Q: What is the target?

A: It is a DUF6894 domain-containing protein from a Sphingomonadales bacterium, possibly just one domain of it. The binder is a nanobody.

Q: Here is the target sequence: MPVYHFHVVDEGTMSTPEVCEFANLSVARAEAVRLFGGLVRDRPNIRHDDELCVRVTDDCGLALFDLTLIVTEAPVLRAPIQPIA

And the starting nanobody, numbered sequentially along its chain: DVQLVESGGGSVQAGGSLRLSCAASGKTSSFYYMGWFRQAPGKEREGVAAGSILDGETYYADSVKGRFTVSLDNAENTVYLQMNSLKPEDTALYYCAAARLGSDGWQKGRNWKYWGQGTQVTVSS

Co-folded model of the target and the binder:
């Protein structure tokens, strides 16, 4: 049964890969989507600069696909509150 | 850090029933699957039943399908195993476990990170 490595990149830190067996890439992708959904649910305060990615490789390290969260905020929301001076 | 505490084990006659419970505490956001494994003396630990916290899907070993039911109480971070029509070959130490990822190879236990201490189930003929 093919082996896949699941890497979670959170705040620029890549976790130790979790190793899982799946019948094929389609099943592995479905599980990656489920994992990604759980991670997003657990982070309700995620912001423009926050990094969240699930990267899946084969057993040889070949990158197969990435799931990446992109949050785009208007520039005024990224800056400190502008003082009225 | 995650702690898993099993309860409900015991001795029962063949054909009887038992219900196991496992309560998780600590950083419960660290996993999305809970399940049950068992190990009989002289045998390898094997997966019995598991469930997904995220979508509620359940999975069973062929040897228990139709007799055992796994259920999850997400509000209490608790997994249950209802064991009916018990047979002497079900005698084993039963472990609760938790995992972040599912796997088609889940029954081998390699992708499961958190484990309880086990609760004994003994089925007399």
């Amino acid at each position: 049964m093919p082996v896949y490595h699941f890497h979670v990149v959170d705040e620029g830190t890549m976790s130790t890969p979790e190793v899982c067996e799946f019948a094929n890439l389609s099943v592995a992708r479905a599980e990656a989507v489920r994992l990604f959904g759980g991670l997003v649910r657990d982070r309700p305060n995620i912001r423009h600069d926050d990094e969240l990615c699930v990267r899946v490789t084969d057993d040889c390290g070949l990158a197969l696909f990435d799931l990446t969260l992109i949050v785009t905020e208007a520039p005024v929301l990224r800056a400190p509150i502008q003082p009225i001076a | 850090d995650v702690q898993l505490v099993e309860s409900g084990g015991g001795s029962v006659q063949a054909g009887g029933s038992l219900r196991l419970s496992c309560a998780a505490s600590g950083k419960t956001s660290s996993f999305y699957y809970m399940g049950w494994f068992r190990q009989a003396p002289g045998k390898e630990r094997e997966g019995v039943a598991a469930g997904s916290i995220l979508d509620g899907e359940t999975y069973y070993a062929d040897s228990v399908k139709g007799r055992f039911t796994v259920s999850l109480d997400n509000a209490e971070n608790t997994v249950y195993l209802q064991m009916n029509s018990l047979k002497p070959e079900d005698t084993a130490l039963y472990y609760c476990a938790a995992a972040r990822l599912g796997s088609d190879g889940w029954q081998k236990g390699r992708n499961w990170k958190y484990w309880g201490q086990g609760t004994q189930v003994t089925v007399s003929s």

Where do they meet?

A: At a helix and its neighbouring strands. Along the target's helix, binder Y32 meets L35, G38 and D42, binder Y33 hydrogen-bonds to E31, and binder D55 pairs with R34. The nanobody's CDR3 loop reaches across to target F6, E18, C20 and E21. All structures and outcomes here are computed, with no measured affinities behind them. Each candidate is compared with the reference, the best design so far.

Q: Is G102D, in CDR3, predicted to harm or help the complex?

A: Harm it, severely. The backbone of binder G102 hydrogen-bonds to target E31, whereas the candidate has no reliable placement. Aspartate probably crowds that close approach and brings like charges together.

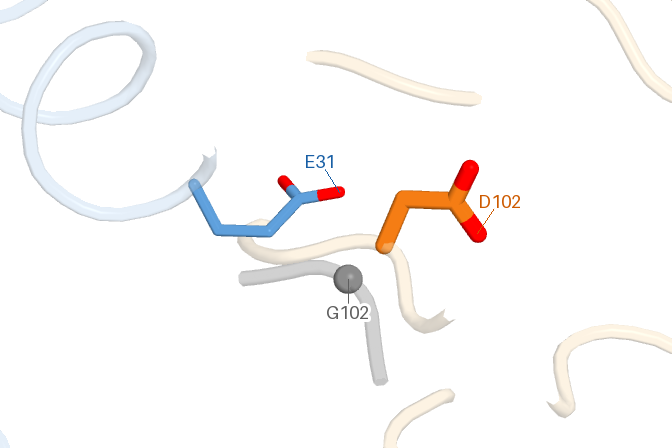
G102D beside target E31, with the old side chain gray, the new one orange and target residues blue. Only one of the repeated predictions is pictured each time, with dashes for its possible hydrogen bonds; the description keeps to bonds found in a majority of the models.

Q: Would the nanobody bind better or worse after R100H?

A: Worse, by prediction. R100, in CDR3, lies against target E18 and L35 and forms a salt bridge with E18. With histidine the binding geometry is uncertain. Being shorter and mostly uncharged, it is likely a poor partner for the glutamate.

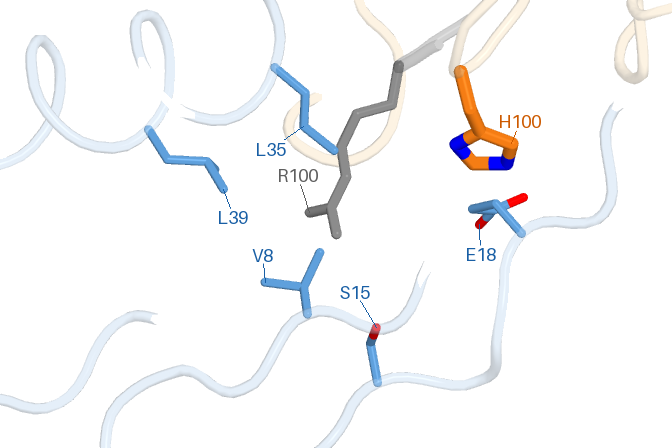
R100H with target V8, S15, E18, L35 and L39.

Q: If S30G were made in CDR1, would you expect a stronger or weaker binder?

A: Stronger, so it becomes the reference. Serine has no lasting contact, and glycine only grazes target L35, but the nanobody repositions. Binder Y33 loses its bond to target E31 while binder S103 gains one, and binder L54 moves from target G38 to R34. Glycine's flexibility may permit this adjustment.

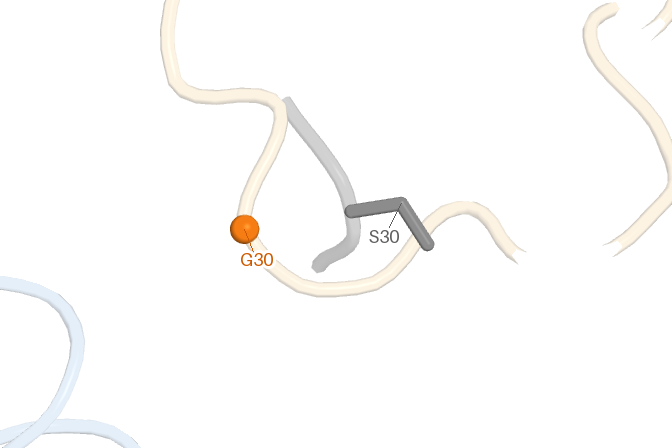
S30G, with no target residue near enough to draw.

Q: Is it fair to say that the candidate with L101F, D104P and K113R outperforms the reference?

A: No, it is predicted to fall far short. In CDR3, L101 nestles among target F6, C20, E31 and L35, D104 touches target F22 and V27, and K113 lies against target E18. The candidate finds no dependable fit. A bulky ring or a rigid proline could disturb the loop, but no single substitution can be blamed.

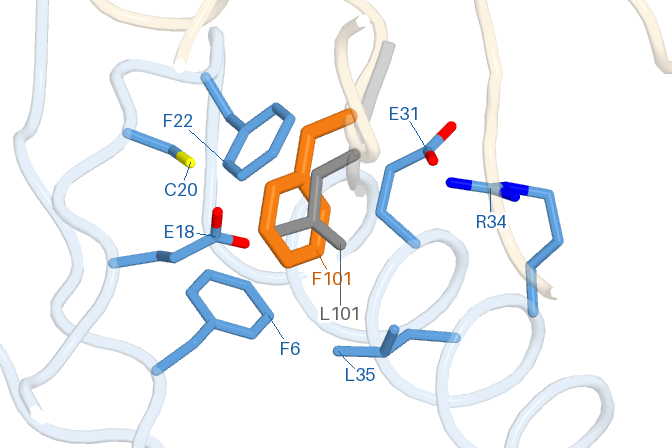
L101F with target F6, E18, C20, F22, E31, R34 and L35.

Q: Are Y33F, S103W and Y114L together harmful or helpful?

A: Neither; the prediction is roughly neutral, and the reference stays. In CDR3, W103 trades serine's hydrogen bond to target E31 for contact with target C20 and F22. Binder position 33 loses its faint contacts, and 114 remains unengaged. As the nanobody shifts, its L101 leaves target E31 and L35 for E18. Gains and losses may cancel.

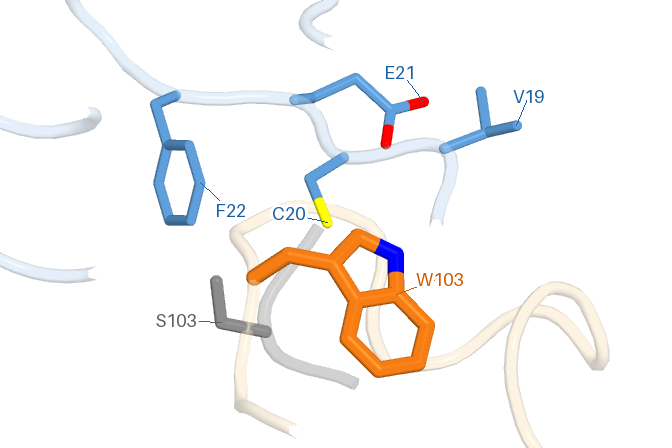
S103W with target V19, C20, E21 and F22, the old binder overlaid on the new pose.

Q: Would binding be better or worse after A99S?

A: Much worse, the prediction says. A99, at the base of CDR3, has no regular contact with the target, yet serine leaves the complex poorly defined. The contacts do not explain this.

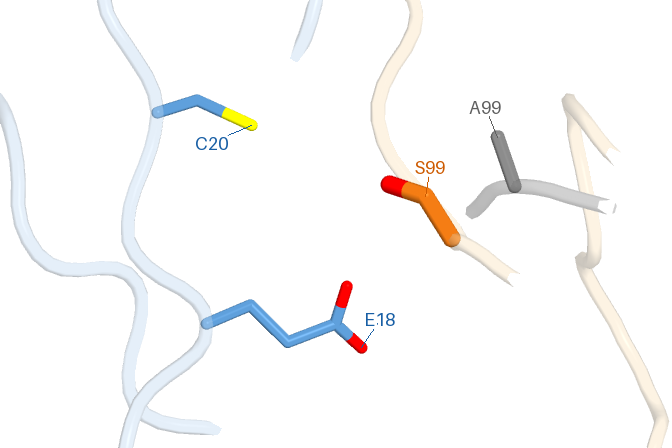
A99S with target E18 and C20.

Q: Would you call the result of I53T, in CDR2, stronger or weaker?

A: Far weaker, as modelled. Isoleucine only brushes target R41, and threonine makes no lasting contact. The nanobody settles differently, with its Y32 leaving target L35 and G38 for R34. Losing that grip on the helix may matter more than the substitution's own contacts.

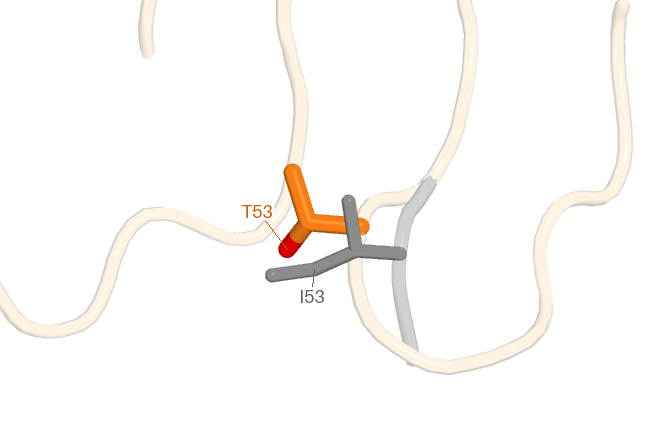
I53T, the old binder overlaid on the new pose, with no target residue near enough to draw.

Q: Does the candidate with I53A, L54F and R100Y outperform the reference?

A: No, it is expected to do far worse. In the reference, binder I53 skims target R41, binder L54 rests on target R34, and binder R100 meets target E18. No trustworthy arrangement emerges afterwards. Losing the positive charge near E18 could contribute, though the CDR2 substitutions confound that reading.

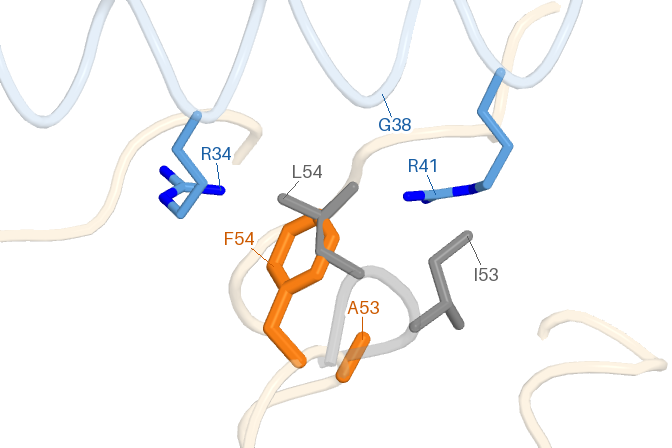
L54F and I53A with target R34, G38 and R41.

Q: Is G105L harmful or helpful?

A: Very harmful, in this prediction. G105 does not engage the target, and with leucine the nanobody cannot be placed with confidence. Lost contacts offer no explanation, though this version of CDR3 may struggle to accommodate the side chain.

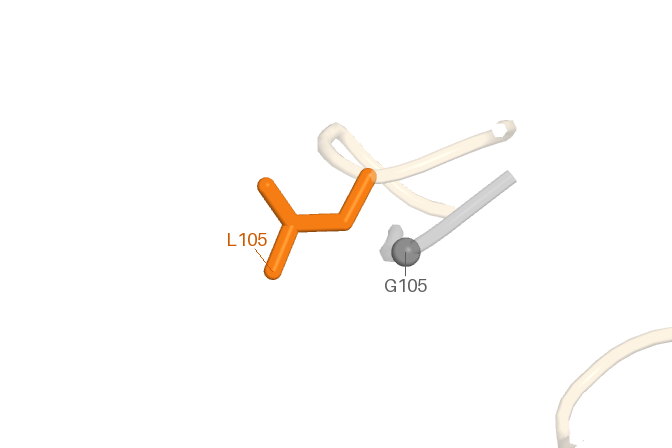
G105L, the variant overlaid on the earlier design's pose, with no target residue near enough to draw.

Q: Would it bind better or worse with A99S, L101V and G105L together?

A: Better, by prediction, and this becomes the reference. Binder V101 keeps target F6, C20 and E31, exchanging L35 for E18. Binder L105 now lies against target M1 and E21, and binder S99 grazes target E18. In the shifted complex, binder Y33 regains its bond to target E31, while binder S103 loses its own.

A99S and G105L each fare badly alone, so the effects depend on one another. The smaller valine may let the loop reseat, but no candidate isolates it.

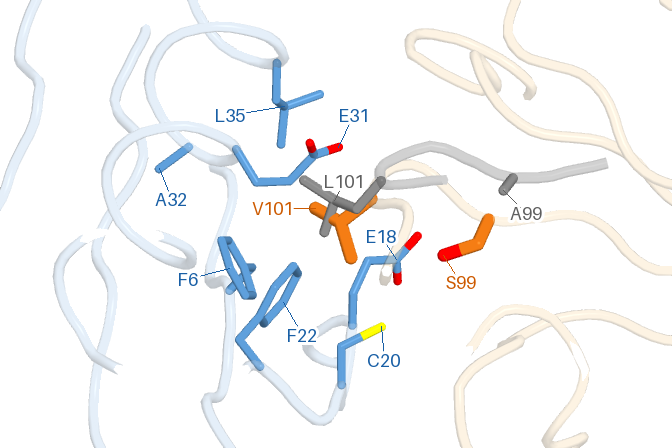
L101V and A99S with target F6, E18, C20, F22, E31, A32 and L35.

Q: Would L54E, R100T and V101H make a stronger or weaker binder?

A: A much weaker one is predicted, with no well-defined complex. Binder R100 now reaches target V8, S15 and T16 as well as pairing with E18, a span threonine cannot match. Histidine puts a larger, polar ring in the niche of V101, and glutamate replaces the leucine against target R34. Any of these could contribute.

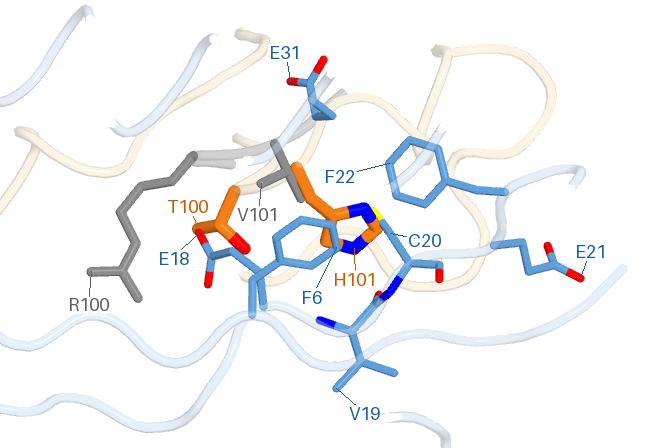
R100T and V101H with target F6, E18, V19, C20, E21, F22 and E31, the variant overlaid on the earlier design's pose.

Q: Does I53T outperform the reference in this background?

A: No, predicted performance is on par, and it is not kept. Neither side chain engages the target, and binder R100 merely loses its bond to the backbone of target T16. The earlier penalty seems to depend on the surrounding design.

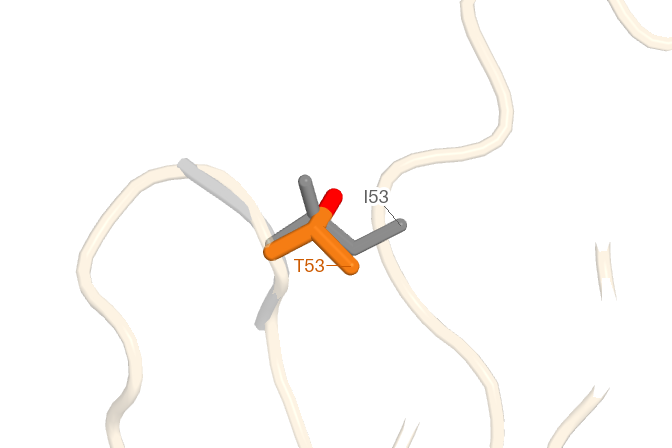
I53T, with no target residue near enough to draw.

Q: Are Y33D, K113T and Y114R harmful or helpful?

A: Very harmful, as computed. Binder D33 gives up tyrosine's bond to target E31 for a salt bridge with target R34. Binder K113 runs along target T16, P17 and E18, whereas threonine reaches only E18. Binder R114, replacing a barely engaged tyrosine, picks up the bonds to T16 and E18, while binder R100 and V101 lose contacts. The new salt bridges apparently cannot compensate.

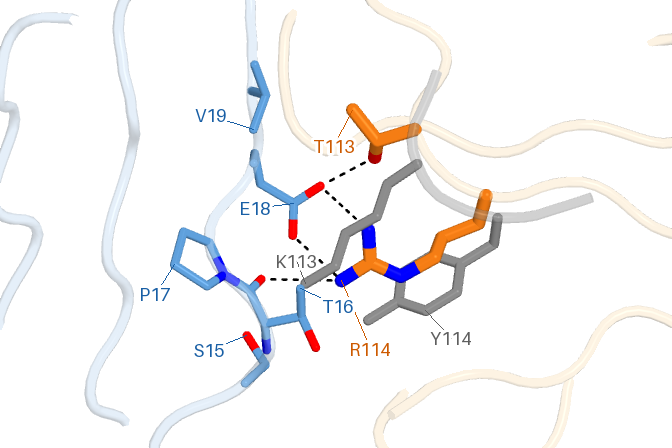
K113T and Y114R with target S15, T16, P17, E18 and V19.

Q: Would binding be better or worse after L105N?

A: Worse, according to the prediction. Binder L105 leans on target M1 and E21. Asparagine still touches M1 and hydrogen-bonds to E21, while binder R100 loses its bond to target T16. Nonpolar contact seems more valuable here than the added hydrogen bond.

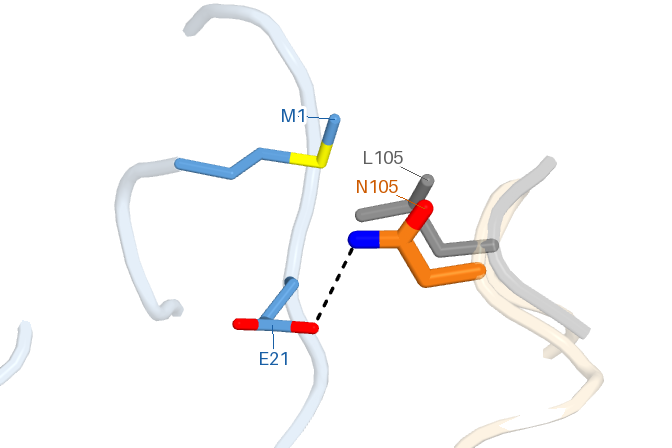
L105N with target M1 and E21.

Q: Would you expect K108D, N111I and K113R to make it stronger or weaker?

A: Far weaker. In CDR3, K108 forms a salt bridge with target E21, N111 hydrogen-bonds to that residue's backbone and side chain, and K113 pairs with target E18. The candidate's position is unresolved. Reversing a charge and removing a polar side chain beside E21 are plausible causes, though their effects cannot be separated from K113R.

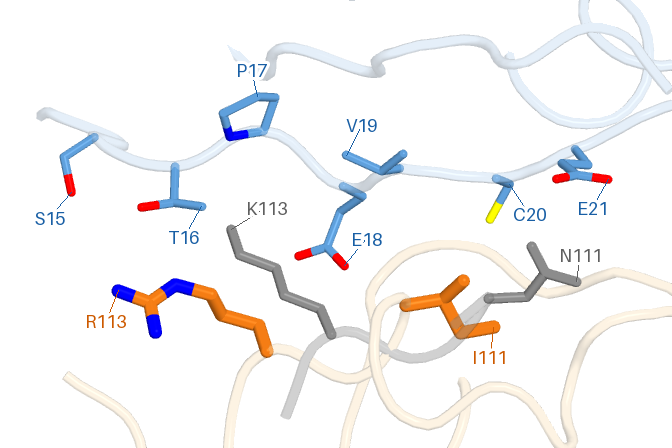
K113R and N111I with target S15, T16, P17, E18, V19, C20 and E21.

Q: Does the F31M candidate outperform the reference?

A: Yes, it is predicted to bind better and becomes the reference. Neither side chain at this CDR1 position holds a contact with the target, and binder R100 loses those with target V8, S15 and T16. The contacts do not account for the gain.

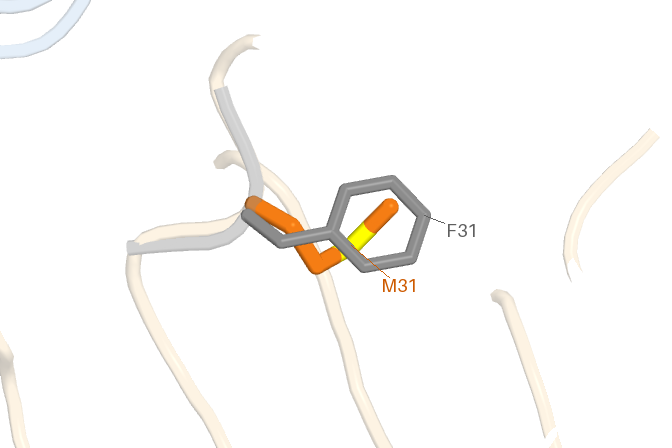
F31M, with no target residue near enough to draw.

Q: Which design is best overall?

A: The one carrying S30G, F31M, A99S, L101V and G105L. It is predicted to bind far better than the start, with a confidently modelled interface.

Its sequence is: DVQLVESGGGSVQAGGSLRLSCAASGKTSGMYYMGWFRQAPGKEREGVAAGSILDGETYYADSVKGRFTVSLDNAENTVYLQMNSLKPEDTALYYCAASRVGSDLWQKGRNWKYWGQGTQVTVSS

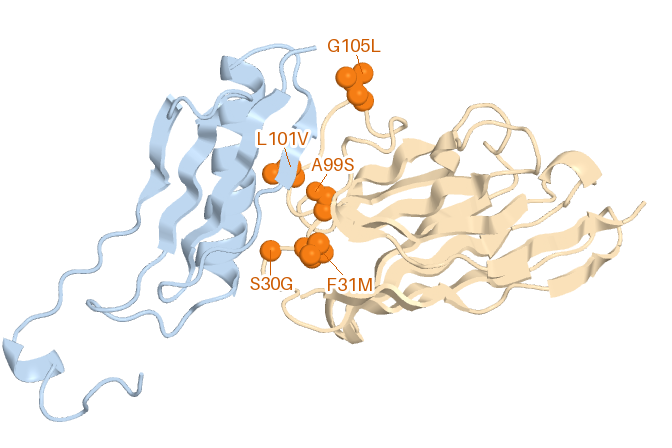
The final complex, with the target pale blue, the binder pale orange and side chains that differ from the start as orange spheres.

Q: What does this target want from a binder?

A: The predictions favor positive and polar side chains along its acidic strand: binder R100 and K113 at target E18, and binder K108 and N111 at target E21. They favor a compact nonpolar residue at binder 101, among target F6, C20 and E31, and glycine at 102. Leucine suits 105, against target M1 and E21, but only in the loop that also carries S99 and V101.

On the helix, the favored design has binder Y32 at target L35, G38 and D42, binder Y33 at target E31, and binder L54 and D55 at target R34.

The predictions argue against aspartate at binder 102 and replacing R100. Less certainly, since those substitutions come in groups, they disfavor rings at 101 and acidic residues at 33 or 108. Even positions with little target contact need judging alongside the rest of the design.